Shaping an antibody interface against ClpS

The target is the ATP-dependent Clp protease adapter protein ClpS from Picosynechococcus: MSTGVIEKRSAATVRKPAPRYRVLLHNDDFNPMEHVVQTLIQTVAGLTQPQAVSIMMEAHTNGLALVITCVQEHAEFYCETLKSHGLSSTIEPDD

The starting binder is an antibody Fv: VH: EVQLVESGGVLVKPGGSLKLSCAASGFTFSNYYMSWVRQTPEKRLEWVATINKDGSQKYYTDDVKGRFTVSRDNARNNLFLQMSHLRSEDTGIYYCSRLTKFGTADFWGRGTTLTVSS VL: DIQMTQSPTSLSVSVGETVTITCRISENKVAFVAWYQQKEGKSPQLLVYANDKLADGVPSRFSGSGSGTQYSLKINSLQSEDFGNYYCQHTFSYPYTFGGGTKVEIK

Predicted structure:
């Protein structure tokens, strides 16, 4: 029985999954694309302008688009921030 | 049906002032960004100004900054362009337009003609 | 500021011909280009928005295309009601600059 190395490896692999949520942008016909893109970039750290344009166009074409998947607290913050700028946004569990 | 009716275009001497109006109907005016576009005698189109839904943000082409002010009255469905220090190159047909979310003018008025001449 | 260089300045064509009008943007940035038609004595009317999307009611013989700095409006099998002036416009960010126009007239 040689469990010393395996025990260290086994302990390193055990973790509990964190709940994740999808932040969704819904289409609207009234907010200008520049406002939508600017709001996405300002709200979601690290989102580039091409990515924000792609999200906006997906929402336009398909009715909704995935903005980001993150832990619940961040998803709630992003969703409320998008709504405070006049955009339509919801969150849902990532399953 | 959507209608945009501009008025106020007249002959004005250089240095003069004038206010253009645009009466909107057939849509919820306060839901749309609105724009002024002018057409020169040479038939070139020039974007002049854009105003957001509540009038809190206004955008101008560089040539008219400091001389022109766009405004709106959402209670009365009117768009305005206050112009001062008019120059001969301001001569043209001034169109009121409704903007889509893509910044495109999907409806245009019939225009009002401004002539700036001695 | 973004400049829109539109060409040709004029075209003389017959009904049934295919017409291509081009518009070059002075900067390689994210761009949405619109195309308008203006018939003699009338206001401009939207044909194409967001580079390649037809406005409601526009015949399918019209199409928009392009990316980067080069954009085009194509009219397949031109009809007699298609004669007039055509303008491109940059609409993503201010200033919303127009191209110089293209007159399409009967040969």
């Amino acid at each position: 029985m040689s469990t010393g190395v395996i025990e260290k490896r086994s302990a390193a692999t055990v973790r509990k999954p964190a709940p994740r949520y999808r932040v969704l942008l819904h289409n609207d016909d009234f907010n200008p694309m520049e406002h939508v893109v600017q709001t996405l970039i300002q709200t979601v750290a690290g989102l580039t302008q091409p990515q924000a344009v792609s999200i906006m166009m997906e929402a336009h074409t398909n009715g909704l688009a995935l903005v980001i998947t993150c832990v619940q607290e961040h998803a709630e913050f992003y969703c409320e921030t998008l709504k405070s700028h006049g955009l339509s946004s919801t969150i849902e569990p990532d399953d | 049906e959507v209608q945009l009716v501009e008025s106020g275009g007249v002959l004005v001497k250089p240095g003069g002032s004038l206010k253009l109006s645009c009466a909107a109907s057939g849509f919820t005016f306060s839901n749309y960004y609105m724009s002024w576009v002018r057409q020169t005698p040479e038939k070139r189109l020039e974007w002049v100004a854009t105003i957001n839904k509540d009038g809190s943000q206004k955008y101008y082409t560089d040539d008219v900054k400091g001389r022109f002010t766009v405004s709106r009255d959402n209670a009365r469905n009117n768009l305005f362009l206050q112009m001062s220090h008019l120059r001969s190159e301001d001569t043209g047909i001034y169109y009121c337009s409704r903007l889509t979310k893509f910044g495109t003018a999907d409806f245009w008025g019939r225009g009002t003609t401004l002539t700036v001449s001695s | 500021d973004i400049q829109m260089t539109q060409s040709p300045t004029s075209l003389s064509v017959s009904v049934g011909e295919t017409v291509t009008i081009t518009c070059r943007i002075s900067e390689n940035k994210v761009a949405f280009v619109a195309w308008y038609q203006q018939k003699e004595g009338k206001s401009p009317q939207l044909l194409v928005y967001a580079n390649d999307k037809l406005a409601d009611g526009v015949p399918s013989r019209f199409s928009g295309s392009g990316s980067g700095t080069q954009y085009s409006l194509k009219i397949n099998s031109l009809q007699s009601e298609d004669f007039g002036n055509y303008y491109c416009q940059h609409t993503f960010s201010y200033p919303y600059t127009f191209g110089g126009g293209t007159k399409v007239e009967i040969k």

Numbering runs sequentially along each chain, without an antibody numbering scheme. The site combines a target loop, N27 to P32, with helical residues including M33, E34, H35, V53, M56, M57 and H60. Initially, heavy-chain CDR-H1 and CDR-H2 meet target F30 and P32, CDR-H3 reaches target N27 to D29 and H60, and the light chain covers target M33 and V53. All structures and binding effects here are computed, and only experiment could confirm them.

Each variant is built on and compared with the reference, the best design up to that point.

Problem: Is light-chain F92->L tolerated without loss of predicted affinity?

Solution: Yes, and predicted affinity even improves. In CDR-L3, leucine keeps the ring's packing on target M33 and V53 but leaves Q49, which now hydrogen-bonds to the backbone of light-chain V30. A smaller hydrophobic side chain may let the neighboring loops settle better. This variant becomes the reference.

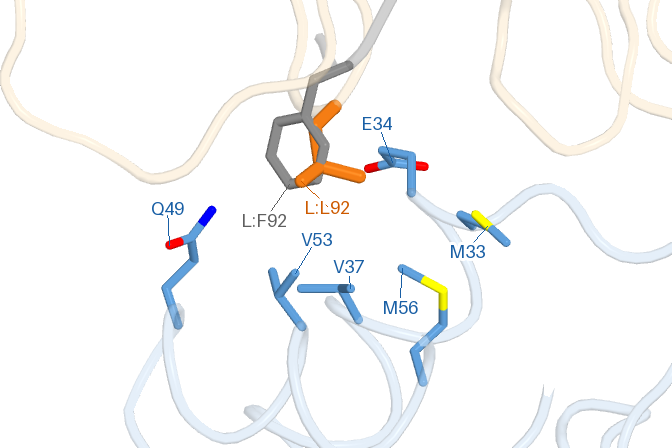
Light-chain F92->L near target M33, Q49 and V53, with the old side chain gray, the new one orange and target residues blue. Each close-up shows one of several predicted models, with close polar atoms joined by dashes; only those that persist from model to model count as bonds in the text.

Problem: Does the heavy-chain F102->L variant retain less predicted affinity than the reference?

Solution: Yes, far less. The CDR-H3 phenylalanine lies against target M33 and H60, whereas the leucine variant cannot be placed reliably on the target. That leaves no new contacts to explain the loss, and F102 stays.

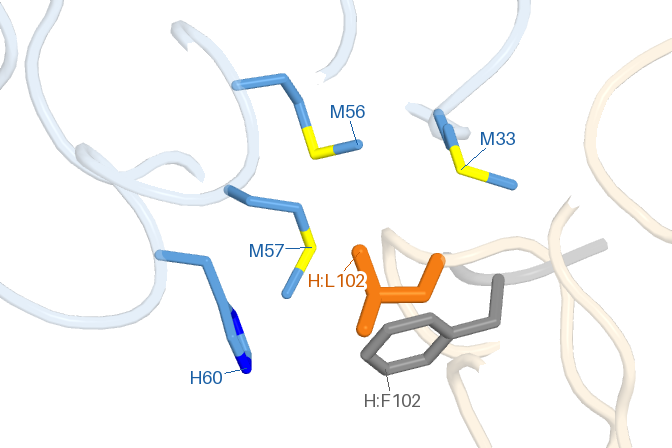
Heavy-chain F102->L with target M33, M56, M57 and H60.

Problem: Comment on whether heavy-chain N31->K/K101->L is expected to favor or disfavor binding.

Solution: It strongly disfavors predicted binding and is discarded. Heavy-chain N31, in CDR-H1, rests on target F30, while K101, in CDR-H3, hydrogen-bonds to target N27, H60 and the D28 backbone. The variant has no dependable modelled arrangement. Leucine cannot make those side-chain bonds, a plausible cause, though the replacements are not tested separately.

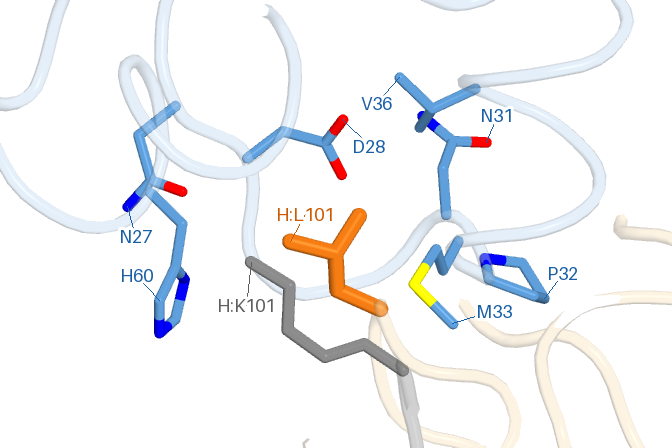
Heavy-chain K101->L with target N27, D28, M33 and H60.

Problem: After heavy-chain L99->V/light-chain Y96->K, how well is this binder predicted to bind?

Solution: Probably better than before. In CDR-H3, valine packs on target P32, where leucine had no lasting contact. In CDR-L3, lysine forms a salt bridge with target E34, which tyrosine only grazed. Either the nonpolar fit or the charge pairing could help, and both replacements enter the reference.

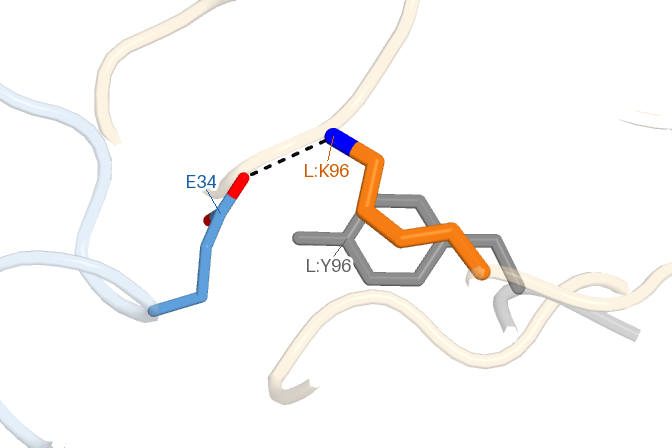
Light-chain Y96->K with target E34.

Problem: Is the heavy-chain F102->Y variant predicted to bind less well than the reference?

Solution: Yes, weaker binding is predicted. Tyrosine stays on target M33 and trades packing on H60 for a hydrogen bond. Heavy-chain Y59 gains a bond to target H35, but heavy-chain K53 and K101 lose packing on target F30 and D28, respectively. The new bonds apparently do not repay those losses, and the reference stands.

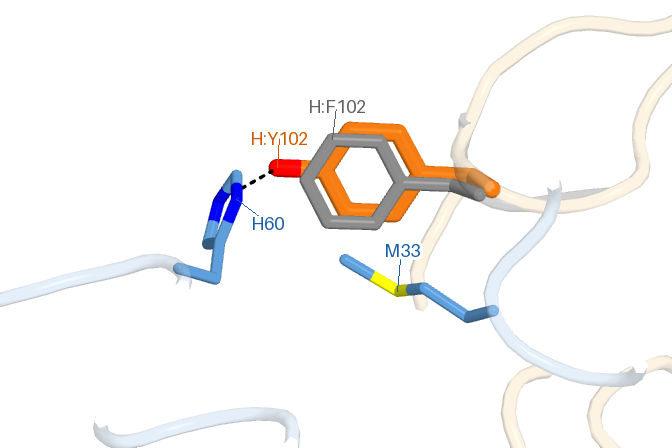
Heavy-chain F102->Y with target M33 and H60.

Problem: Is heavy-chain Y33->M/light-chain F32->P tolerated without loss of predicted affinity?

Solution: No, predicted affinity falls sharply, so neither is kept. In CDR-H1, methionine holds target P32 but loses H35. In CDR-L1, proline keeps target M33 and exchanges M57 for V53. Heavy-chain N31 and Y32 also leave target F30. Removing both aromatic rings may deprive the interface of broad supporting surfaces.

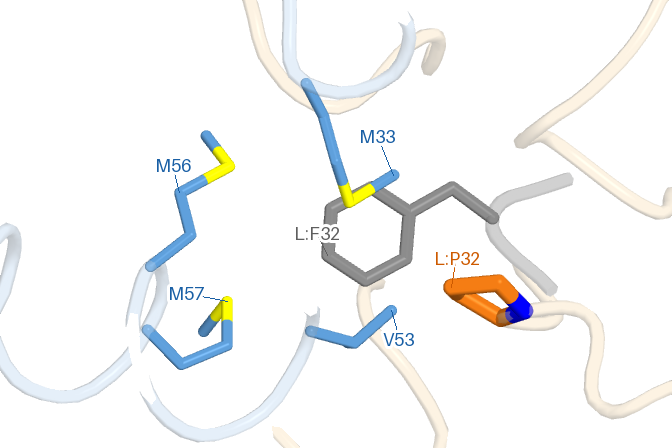
Light-chain F32->P with target M33, V53, M56 and M57.

Problem: Does the heavy-chain N31->A/light-chain S93->G variant retain less predicted affinity than the reference?

Solution: Yes, much less, and it is set aside. Alanine still meets target F30, and glycine in CDR-L3 skims target E34 as serine did. Heavy-chain Y33 and V99 lose target H35 and P32, respectively, but the local contacts do not explain so large a drop.

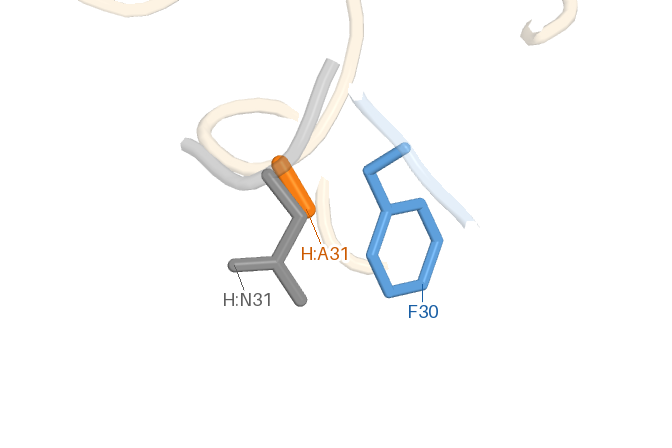
Heavy-chain N31->A with target F30.

Problem: Comment on whether heavy-chain Y59->N/light-chain Y94->S is expected to favor or disfavor binding.

Solution: It disfavors predicted binding, leaving the reference unchanged. In CDR-H2, asparagine loses tyrosine's faint touch on target Q38. In CDR-L3, serine hydrogen-bonds to target E34 but lacks the ring's packing, and the salt bridge from light-chain K96 disappears. Smaller side chains may support this acidic patch poorly.

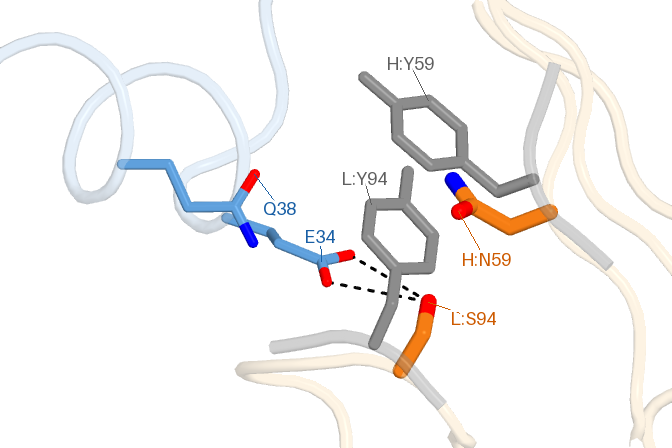
Light-chain Y94->S and heavy-chain Y59->N with target E34 and Q38.

Problem: After heavy-chain Q57->I/F102->Y, how well is this binder predicted to bind?

Solution: Probably better than before. Y102 again trades packing on target H60 for a hydrogen bond. In CDR-H2, isoleucine packs on target H35 and H85, where glutamine had no stable partner. Since F102->Y alone did worse against this same reference, the gain points to I57, probably through covering the histidine rings. Both replacements carry forward.

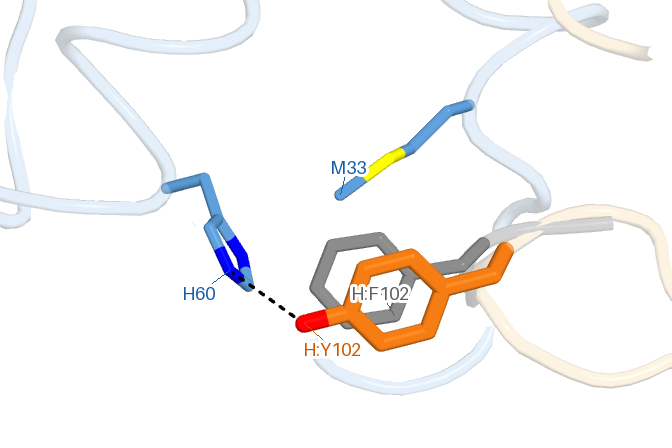
Heavy-chain F102->Y with target M33 and H60.

Problem: Is the heavy-chain Y33->W/K53->L variant predicted to bind less well than the reference?

Solution: No, better binding is predicted. Tryptophan keeps tyrosine's packing on target N31, P32 and H35 and its hydrogen bond to N31, though not the bond to H35. In CDR-H2, leucine lies against target F30, which lysine hardly reached. More nonpolar coverage plausibly helps, although the credit cannot be divided. This is the new reference.

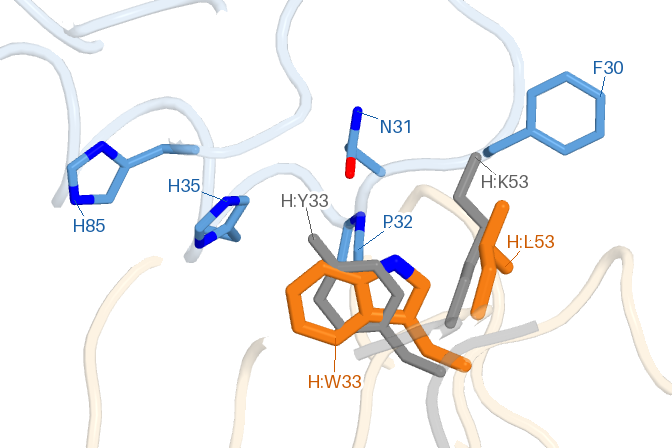
Heavy-chain Y33->W/K53->L with target F30, N31, P32 and H35.

Problem: Is heavy-chain K101->W/light-chain Y94->H tolerated without loss of predicted affinity?

Solution: No, a great deal of predicted affinity is lost, and the pair is dropped. Tryptophan packs on target M33, M56 and H60, but forfeits lysine's salt bridge to D29 and hydrogen bonds to N27, D28 and H60. Histidine stays on target E34 and adds a bond to Q38. The likelier problem is that bulk cannot replace a positive charge beside an acidic loop.

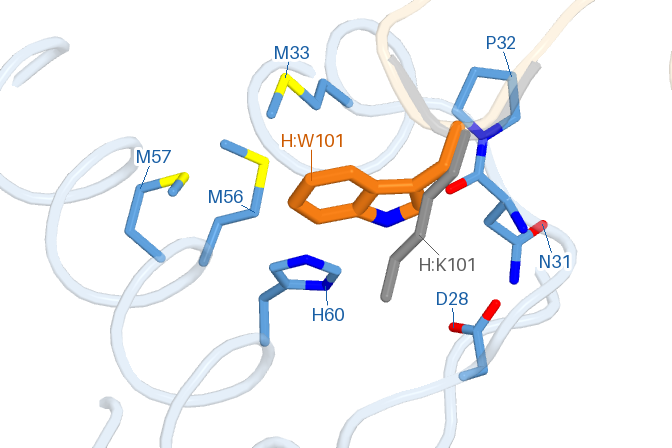
Heavy-chain K101->W with target D28, M33, M56 and H60.

Problem: Does the heavy-chain W33->F/Y102->L variant retain less predicted affinity than the reference?

Solution: No, it retains about the same, and the reference stays. Phenylalanine still covers target N31, P32 and H35, and leucine still meets M33. The hydrogen bonds to target N31 and H60 vanish, so they seem dispensable here. Leucine at heavy-chain 102 fared badly earlier, suggesting that its effect depends on the surrounding residues.

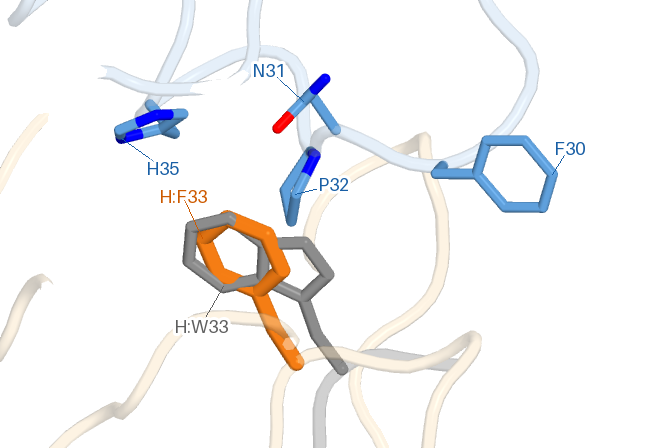
Heavy-chain W33->F with target F30, N31, P32 and H35.

Problem: Comment on whether light-chain S93->G/Y94->H is expected to favor or disfavor binding.

Solution: It does neither in the prediction, and is not adopted. Glycine, like serine, only brushes target E34, while histidine preserves packing there and bonds to Q38. Their tolerance here casts suspicion on their earlier partners, heavy-chain N31->A and K101->W, although the surrounding sequences differ.

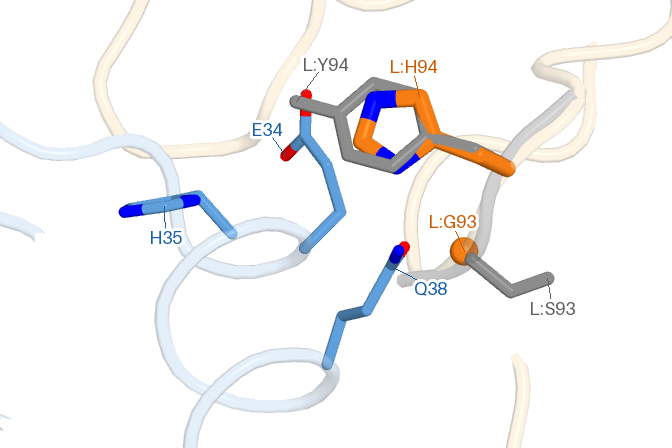
Light-chain S93->G/Y94->H with target E34, H35 and Q38.

Problem: After light-chain L92->N/Y94->M, how well is this binder predicted to bind?

Solution: Probably far less well than before, so the reference holds. Asparagine meets target M33 instead of V53, and methionine packs on E34 as tyrosine did. A polar amide may suit the hydrophobic patch poorly, or light-chain 94 may need a ring; this pair cannot distinguish the two.

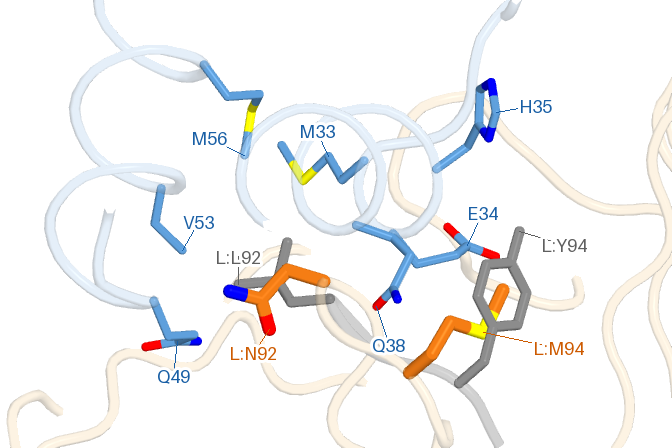
Light-chain L92->N/Y94->M with target M33, E34 and V53.

Problem: Is the heavy-chain W33->N/V99->F variant predicted to bind less well than the reference?

Solution: Yes, much weaker binding is predicted, and neither replacement is retained. Asparagine gives up target N31 and H35 and scarcely reaches P32, while phenylalanine loses valine's contact with P32. Heavy-chain I57 also leaves target H85. One side chain may be too small to cover this surface and the other too bulky to fit.

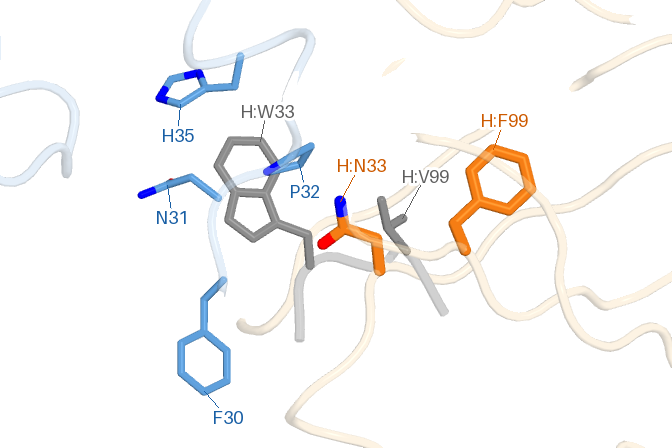
Heavy-chain W33->N/V99->F with target N31, P32 and H35.

Problem: Is light-chain K29->T tolerated without loss of predicted affinity?

Solution: Yes, with predicted affinity essentially unchanged. The CDR-L1 lysine packs on target Q49, which the shorter threonine only just reaches, suggesting that this contact contributes little. The reference keeps K29.

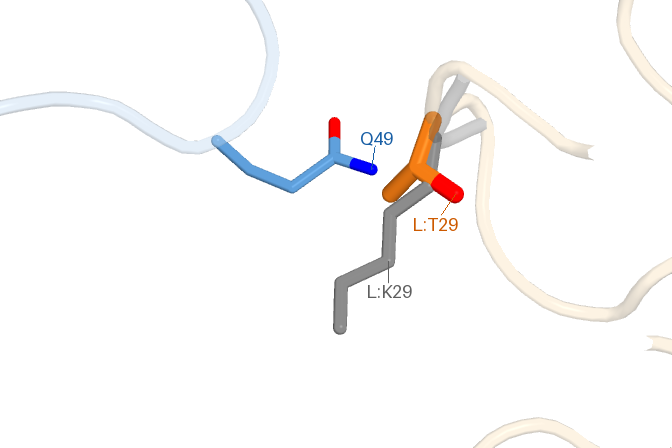
Light-chain K29->T with target Q49.

Problem: Does the heavy-chain G103->D/light-chain V30->N variant retain less predicted affinity than the reference?

Solution: Yes, it retains less and is not kept. Where the CDR-H3 glycine only grazed target P32 and E34, aspartate packs on both and bonds to the E34 backbone. However, it brings like charges together, and light-chain K96 loses its salt bridge. In CDR-L1, asparagine keeps target Q49 and V53 but loses P50. Repulsion and reduced packing may both contribute.

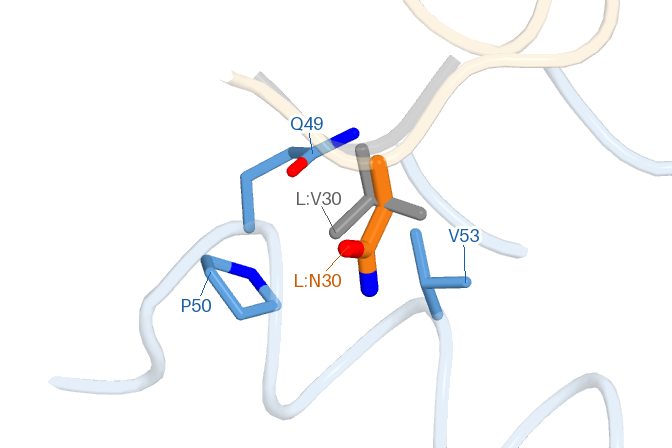
Light-chain V30->N with target Q49, P50 and V53.

The best design overall combines heavy-chain Y33->W/K53->L/Q57->I/L99->V/F102->Y with light-chain F92->L/Y96->K. Its interface is confidently modelled, and it is predicted to bind far better than the start.

Its sequence is: VH: EVQLVESGGVLVKPGGSLKLSCAASGFTFSNYWMSWVRQTPEKRLEWVATINLDGSIKYYTDDVKGRFTVSRDNARNNLFLQMSHLRSEDTGIYYCSRVTKYGTADFWGRGTTLTVSS VL: DIQMTQSPTSLSVSVGETVTITCRISENKVAFVAWYQQKEGKSPQLLVYANDKLADGVPSRFSGSGSGTQYSLKINSLQSEDFGNYYCQHTLSYPKTFGGGTKVEIK

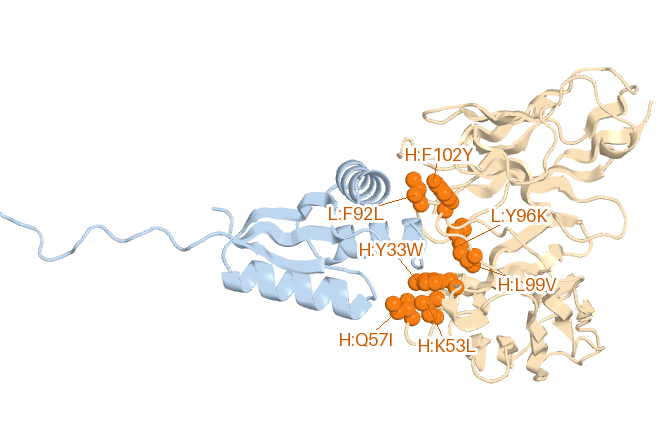
The final complex, with the target pale blue, the binder pale orange and side chains that differ from the start as orange spheres.

The predictions favor positive charges facing this target's acidic residues: heavy-chain K101 at target D29, with hydrogen bonds to N27, D28 and H60, and light-chain K96 at target E34. Around them, they favor an aromatic ring at heavy-chain 33 over target P32 and H35, and aliphatic side chains at heavy-chain 53, 57 and 99 against target F30, the H35 and H85 pair, and P32, respectively. Target M33, V53 and M57 suit nonpolar cover from light-chain V30, F32 and L92 and heavy-chain 102, where the best choice depends on context. Tyrosine or histidine serves at light-chain 94.

Although most of the evidence comes from paired replacements, the predictions argue against removing heavy-chain K101, replacing heavy-chain N31, stripping the rings from heavy-chain 33 or light-chain 32, putting polar side chains on the hydrophobic patch, or placing an acid beside target E34. An added hydrogen bond is no guarantee of better predicted binding.